The target is a profilin family protein from Streptomyces virginiae.

Target sequence: MVTPFETHAGTLEALAIGGVDGNLYGTSDRSSWLPSQAELRGIVTTLTKKEAEAQLVVQGERFVVVNRDDRQVVGKNSAKAILAVATAKIVLIARVDESSVKKTPQALAVLGRRASHYASNGY

Starting minibinder: SNMEEFDRIYEKYKDDPEKFAEEMDKFLKRVREELERRGMPDDLIEFVIEFYVGKIKQEMKEIEKRAQQ

Predicted complex (target, then binder):
Amino acid sequence: MVTPFETHAGTLEALAIGGVDGNLYGTSDRSSWLPSQAELRGIVTTLTKKEAEAQLVVQGERFVVVNRDDRQVVGKNSAKAILAVATAKIVLIARVDESSVKKTPQALAVLGRRASHYASNGY
Amino acid sequence: SNMEEFDRIYEKYKDDPEKFAEEMDKFLKRVREELERRGMPDDLIEFVIEFYVGKIKQEMKEIEKRAQQ
């Protein structure tokens, strides 16, 4: 069985998955990238409210929200992008190296297709 | 949460490598069974299990290192 991260590792630098309630299910970078419950809840809030925050915080790093649309959000800083997509039950959070201009759009498309797959299976 | 249960097992058995490994195997089975009961898709279940397997391996290295000192 190939995991979500292994399938998309050429596009995503890291993947974390949690519940919309803020509980972390896992991360591909388990030693150094563990979004907190508060950080996950902040991402969910940003995804679900129009007056949500102008920034995301993941593992203590700040990212300016640059795009927000239909249960997805993109945050960026000088080195990385954070992409988040939610279904009814889960939120998928990807970290992407911003050194390549094309990786962020590709990563968002990949994450969206994965989220649609889980949603169609009741997740 | 499963993370809290992981931490409880670690704290209880961190000085007993054989028991730690045994209890973590039981923990992984419980996590998988729980996620299957919830209807979680198989590839997502494997993502969660690989996460915990990685944590177990990391902690086992530290436990064995301490036991050899």

All structures and binding effects here are model predictions, and experiments might show something different.

Could you say whether the first trial, M3I with R38I in the binder, is favorable for binding?

Result: Yes, it is predicted to be favorable. In helix 1, M3 has no steady target contact, whereas I3 just grazes target L24. In helix 2, R38 only brushes target Y25 and Y123, whereas I38 hydrogen-bonds to Y123 through its backbone. Binder D43 gains contact with target H117 but loses its salt bridge to R114. Neither change can take the credit alone, and both carry forward.

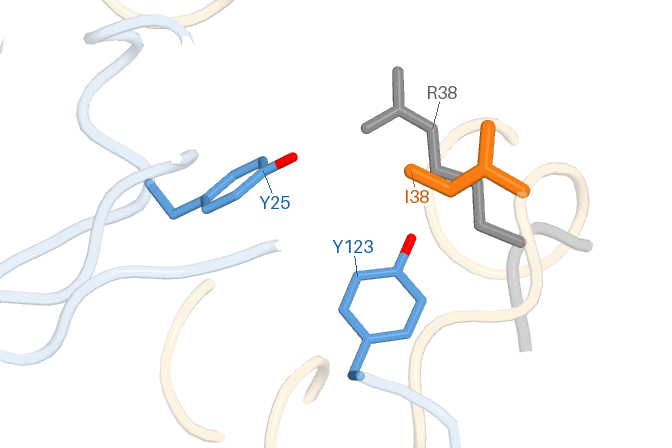
R38I beside target Y25 and Y123, with the old side chain gray, the new one orange and target residues blue. Here and below, any dashes link polar atoms that lie close in one sampled model; the text counts only contacts that most of the models share.

How do M40R and L44F together affect the thermodynamic favorability of binding?

Result: It goes down sharply in the prediction. In the best design so far, binder loop residue M40 rests against target Y25 and Y123, and L44 in helix 3 meets target I17 and Y118. The variant cannot be placed reliably. Charge or bulk may disrupt this largely hydrophobic patch, and the pair is dropped.

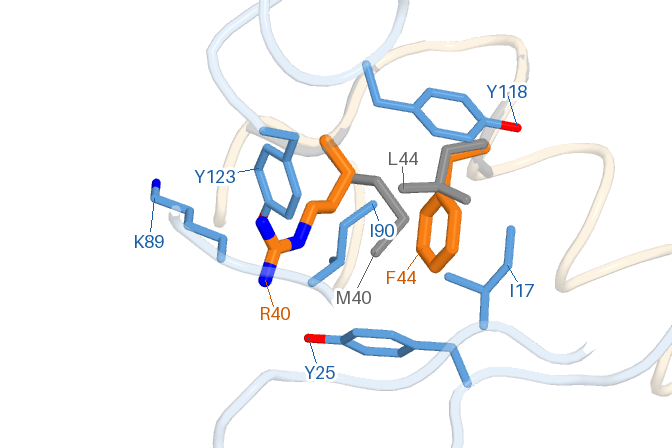
M40R and L44F laid onto the earlier pose, near target I17, Y25, Y118 and Y123.

How does pairing I38K with L44F change affinity?

Result: It probably lowers it greatly, according to the model. Binder I38 had its backbone bond to target Y123, and L44 lay against target I17 and Y118, but now no dependable arrangement emerges. L44F is common to this trial and the previous one, although neither isolates it.

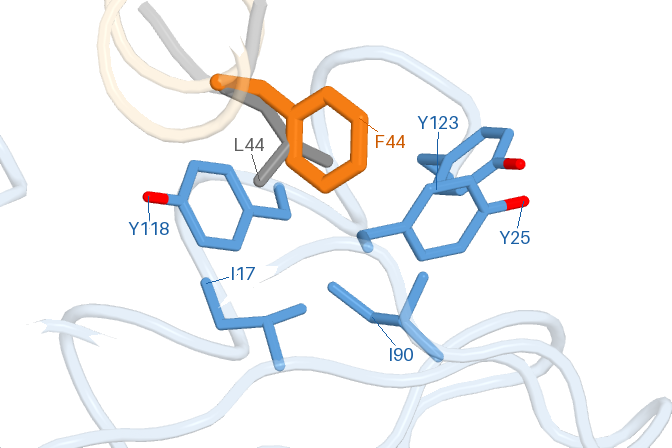
L44F among target I17, Y25, I90, Y118 and Y123.

Would you classify binding with L44N as increased, decreased or unchanged?

Result: Predicted binding is greatly decreased, and the binder's position becomes uncertain. Asparagine is close to leucine in size but polar. Its amide is presumably costly to pull out of water and set against target I17 and Y118.

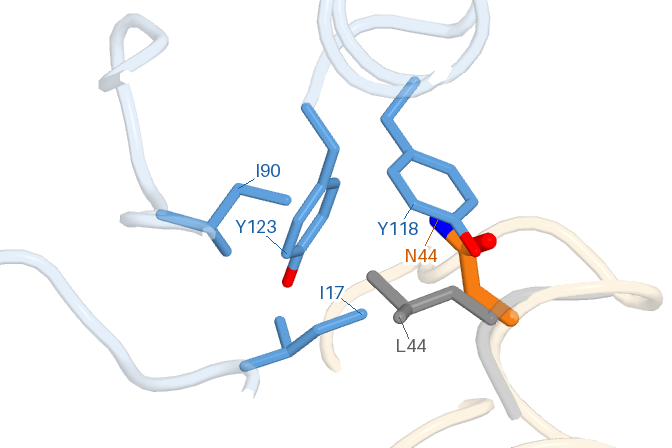
L44N overlaid on the earlier pose, with target I17, I90, Y118 and Y123.

M40N: keep or toss, binding-wise?

Result: Toss; computed binding is far worse, with no trustworthy pose. Methionine gives the binder's loop a flexible, nonpolar side chain to lay against target Y25 and Y123. A shorter, polar asparagine probably cannot do that job.

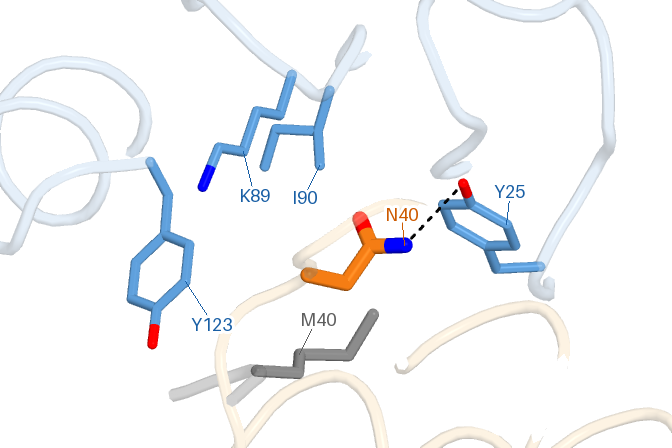
M40N near target Y25, K89, I90 and Y123.

Is binding gained or reduced with F47Y?

Result: It is predicted to be much reduced. At this stage binder F47, in helix 3, lies against target L15, I17, G26 and T27. Tyrosine adds only a hydroxyl, yet the model can no longer seat the binder with confidence, suggesting that a polar tip is unwelcome here.

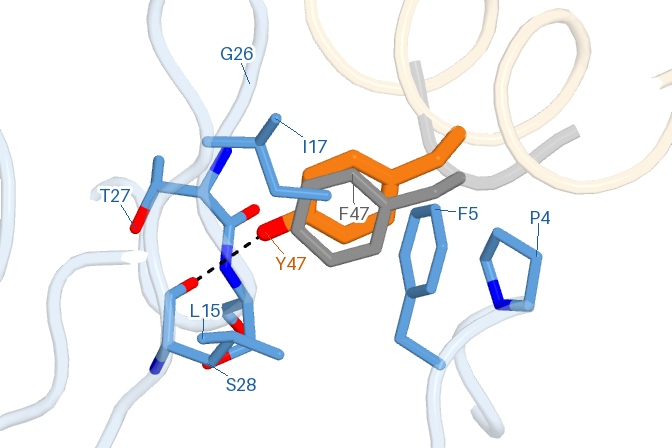
F47Y with target L15, I17, G26 and T27.

Might I ask whether K55N is a favorable change?

Result: Yes, modelled binding improves, and N55 joins I3 and I38 in the best design so far. Like the lysine, this helix 3 asparagine touches target R30, but it also hydrogen-bonds to the backbone of target T27. That bond may help, as may removing a positive charge beside an arginine.

The pose shifts too. Binder I3 gains target G26 and L34, and binder F6 reaches R30, while I38 loses its bond to target Y123. Binder L44 now sits against target I90, Y118 and Y123, and binder F47 against target P4, I17, L92, R114 and Y118.

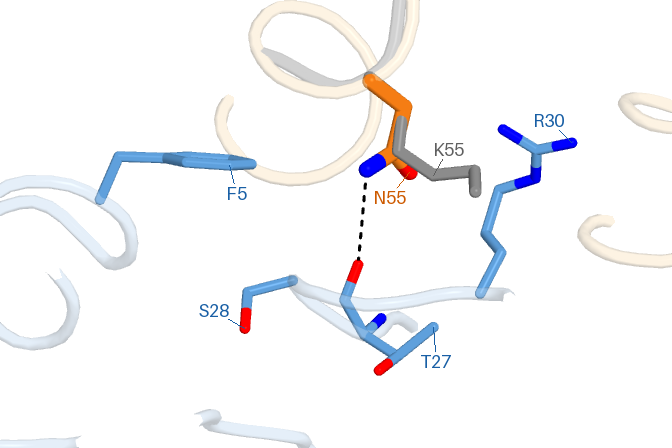
K55N with target T27, S28 and R30, the old binder laid onto the new pose.

What happens to the favorability of binding with F51Q?

Result: It is computed to fall steeply. Binder F51, in helix 3, covers target P4, L15, A16, I17, G26 and T27, a mostly nonpolar surface formed largely by strands. Glutamine reaches only T27 and S28, and the pose moves. Binder D43 gains a salt bridge to target R114, which apparently cannot make up for the missing ring.

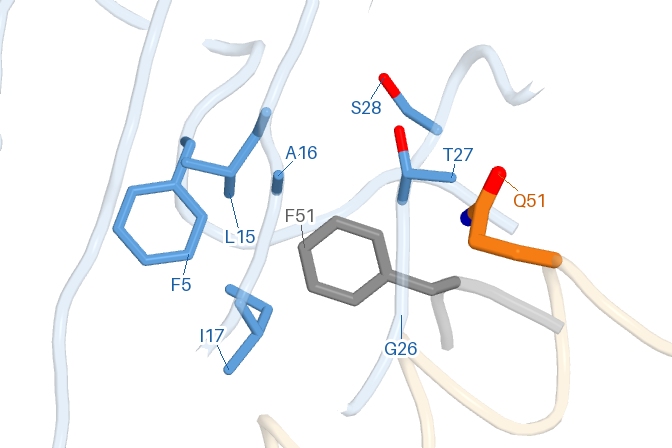
F51Q beside target L15, A16, I17, G26, T27 and S28.

What do P41K and F51N together do to affinity?

Result: Expected affinity is far lower, and no reliable complex emerges. The binder gives up both the loop proline that touched target Y123 and the ring that covered the target's strands. F51Q suggests that a polar residue at 51 could be enough to explain this, but the share due to P41K is unknown.

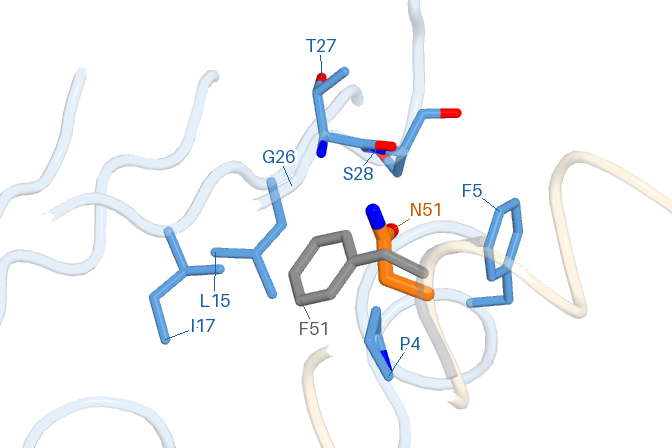
F51N laid onto the earlier pose, near target P4, L15, I17, G26 and T27.

Increased, decreased or unchanged: where does binding land with P41R and F47E?

Result: It is strongly decreased in the model. Binder R41 keeps the proline's contact with target Y123, adds Y118 and N121, and hydrogen-bonds to the Y118 backbone. Binder E47 forms a salt bridge with target R114 and a hydrogen bond to Y118, but leaves I17 and L92. The new polar bonds may not repay the lost hydrophobic packing, though the changes are not separated.

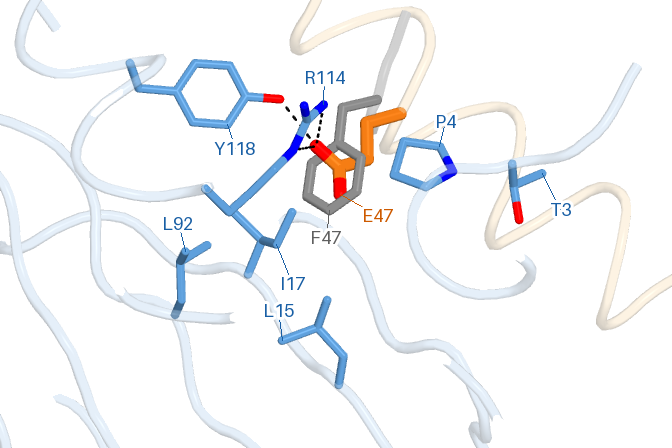
F47E among target P4, I17, L92, R114 and Y118.

Would you keep or toss I3T with G39A?

Result: Toss; predicted binding worsens. Binder T3 retains target L24 and L34, loses G26 and gains a backbone hydrogen bond to R30. In the binder's loop, alanine skims target Y123 just as glycine did. Either a less hydrophobic residue 3 or a less flexible loop could be responsible.

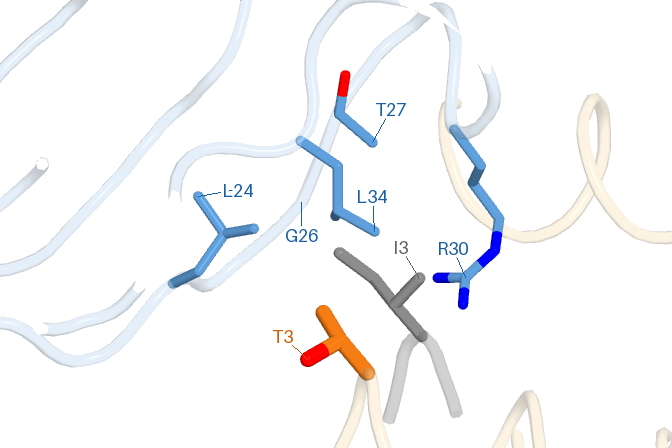
I3T near target L24, G26, R30 and L34.

Do I3V and L44M gain binding or reduce it?

Result: They reduce computed binding greatly. Of target L24, G26 and L34, the binder's smaller V3 holds only L34. Binder M44 keeps leucine's partners and adds target I17, while binder V48 loses that same residue. Methionine may disturb the neighboring fit, but the shortened residue 3 could matter as well.

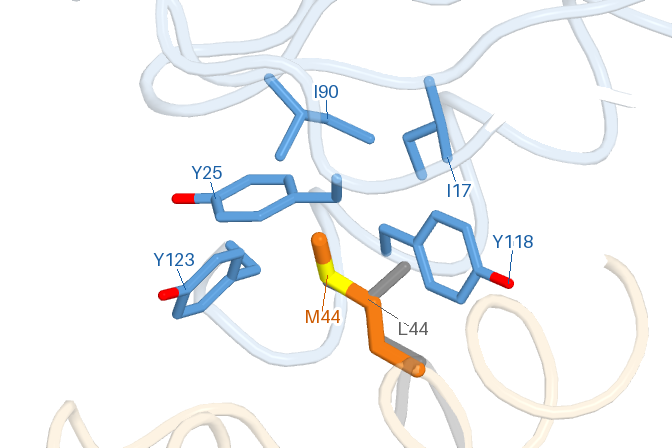
L44M with target I17, I90, Y118 and Y123.

Could you tell me whether I38M with F51H favors binding?

Result: No, the pair is predicted to be very unfavorable. Where I38 only brushed target Y25 and Y123, binder M38 restores the backbone bond to Y123. Binder H51, however, retains only target G26 from phenylalanine's broad footprint. A smaller, more polar ring seems a poor substitute, though this trial does not isolate it.

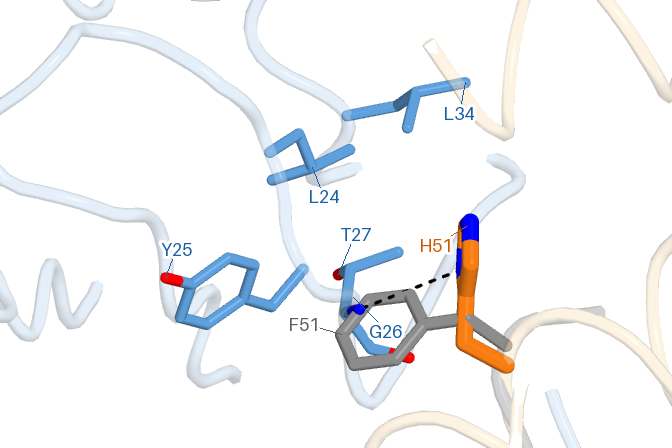
F51H with target Y25, G26, T27 and L34, the old binder laid onto the new pose.

How is the favorability of binding affected by L44F alone?

Result: It drops a long way in the model. Binder F44 keeps target I90 and Y118 and trades Y123 for I17 and Y25. Meanwhile binder F47 loses target Y118, and binder V48 loses target I17. The larger ring plausibly crowds its neighbors, so being hydrophobic appears insufficient at 44.

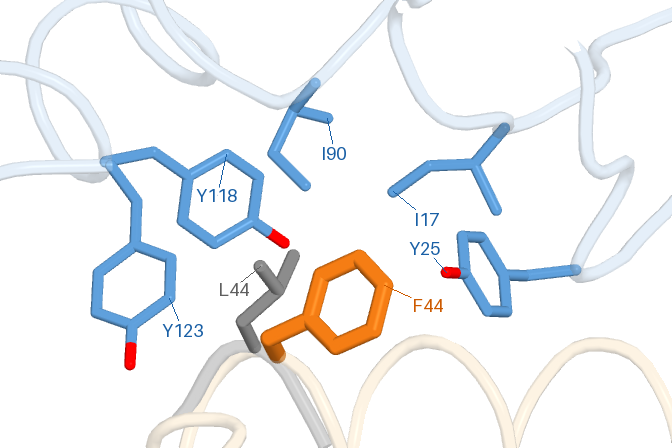
L44F surrounded by target I17, Y25, I90, Y118 and Y123.

How does affinity respond to F47L with F51E?

Result: It is expected to fall severely, and the binding pose is unresolved. Both binder rings that met target P4 and I17 are gone. Placing a charged glutamate on that nonpolar surface is a likely cost, but this pair alone cannot assign the blame.

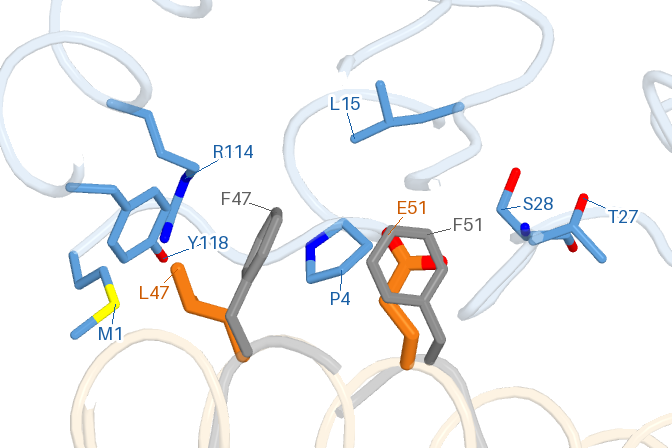
F47L and F51E overlaid on the earlier pose, with target P4, L15, T27, R114 and Y118.

How would you classify the effect of F47L by itself?

Result: Predicted binding is about unchanged, and F47 stays. Binder L47 keeps target I17 but gives up P4, L92, R114 and Y118. The contacts do not explain why this costs so little. Taken with the tyrosine and glutamate variants, it suggests that nonpolar character matters more than a ring at 47. It also points to F51E as the main liability in the previous trial.

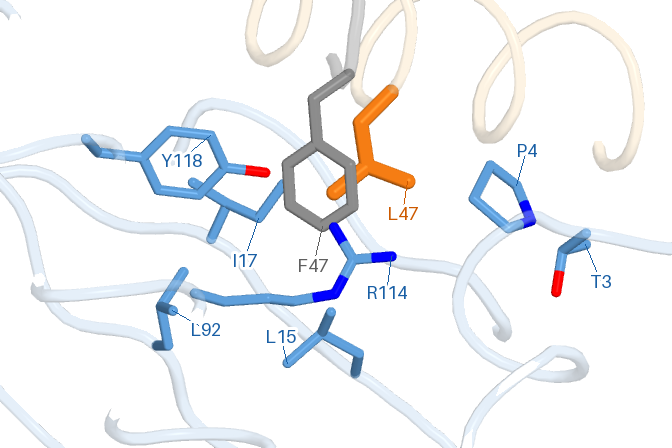
F47L beside target P4, I17, L92, R114 and Y118.

F6Y with E50A: keep or toss?

Result: Toss; modelled binding weakens. In binder helix 1, Y6 touches target R30 as F6 did. In helix 3, A50 keeps glutamate's contact with target P4 but loses T3. Contacts with target F5, A16 and G26 also slip elsewhere, so the fit may loosen through either change.

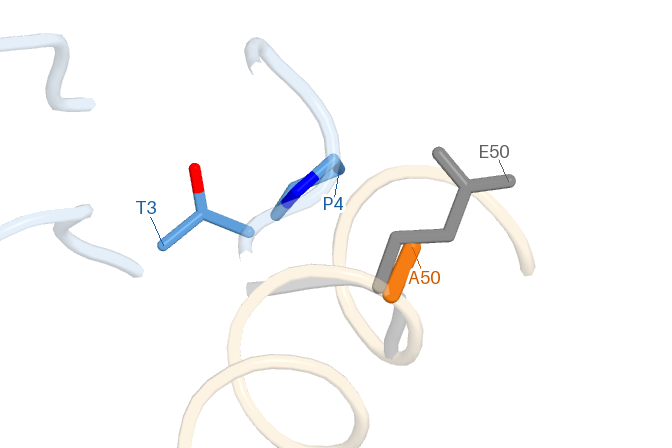
E50A next to target T3 and P4.

The best design overall comes from the seventh trial, carries M3I, R38I and K55N, and is predicted to bind far better than the start.

Final sequence: SNIEEFDRIYEKYKDDPEKFAEEMDKFLKRVREELERIGMPDDLIEFVIEFYVGNIKQEMKEIEKRAQQ

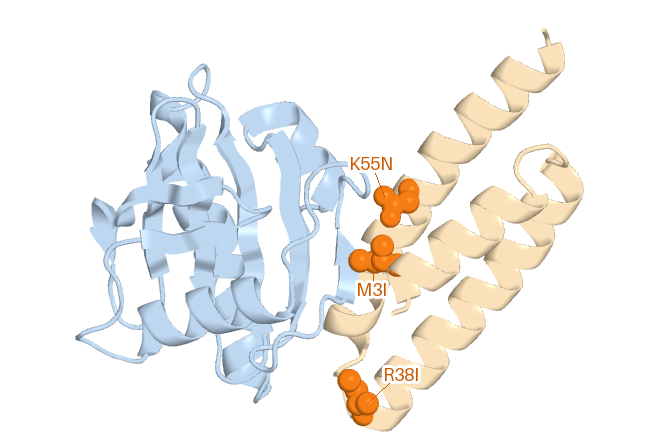
The final complex, with the target pale blue, the binder pale orange and the side chains changed by M3I, R38I and K55N as orange spheres.

So what does this target want from a binder? The predictions favor a hydrophobic face on helix 3, with phenylalanine at 51 over target L15, A16, I17, G26 and T27, leucine at 44 against target I90, Y118 and Y123, and phenylalanine or leucine at 47 against target I17. Beside that face, they favor methionine at binder position 40 against target Y25 and Y123, and a neutral asparagine at 55 that can hydrogen-bond to the target T27 backbone. The binder's isoleucines at 3 and 38 are supported as a pair. Binder D7 and E59 form salt bridges with target R30, though no trial tests their worth.

The predictions argue against polar or charged replacements at binder positions 40, 44, 47 and 51, against an aromatic ring at 44, and against giving up well-fitted nonpolar packing for an extra salt bridge or hydrogen bond.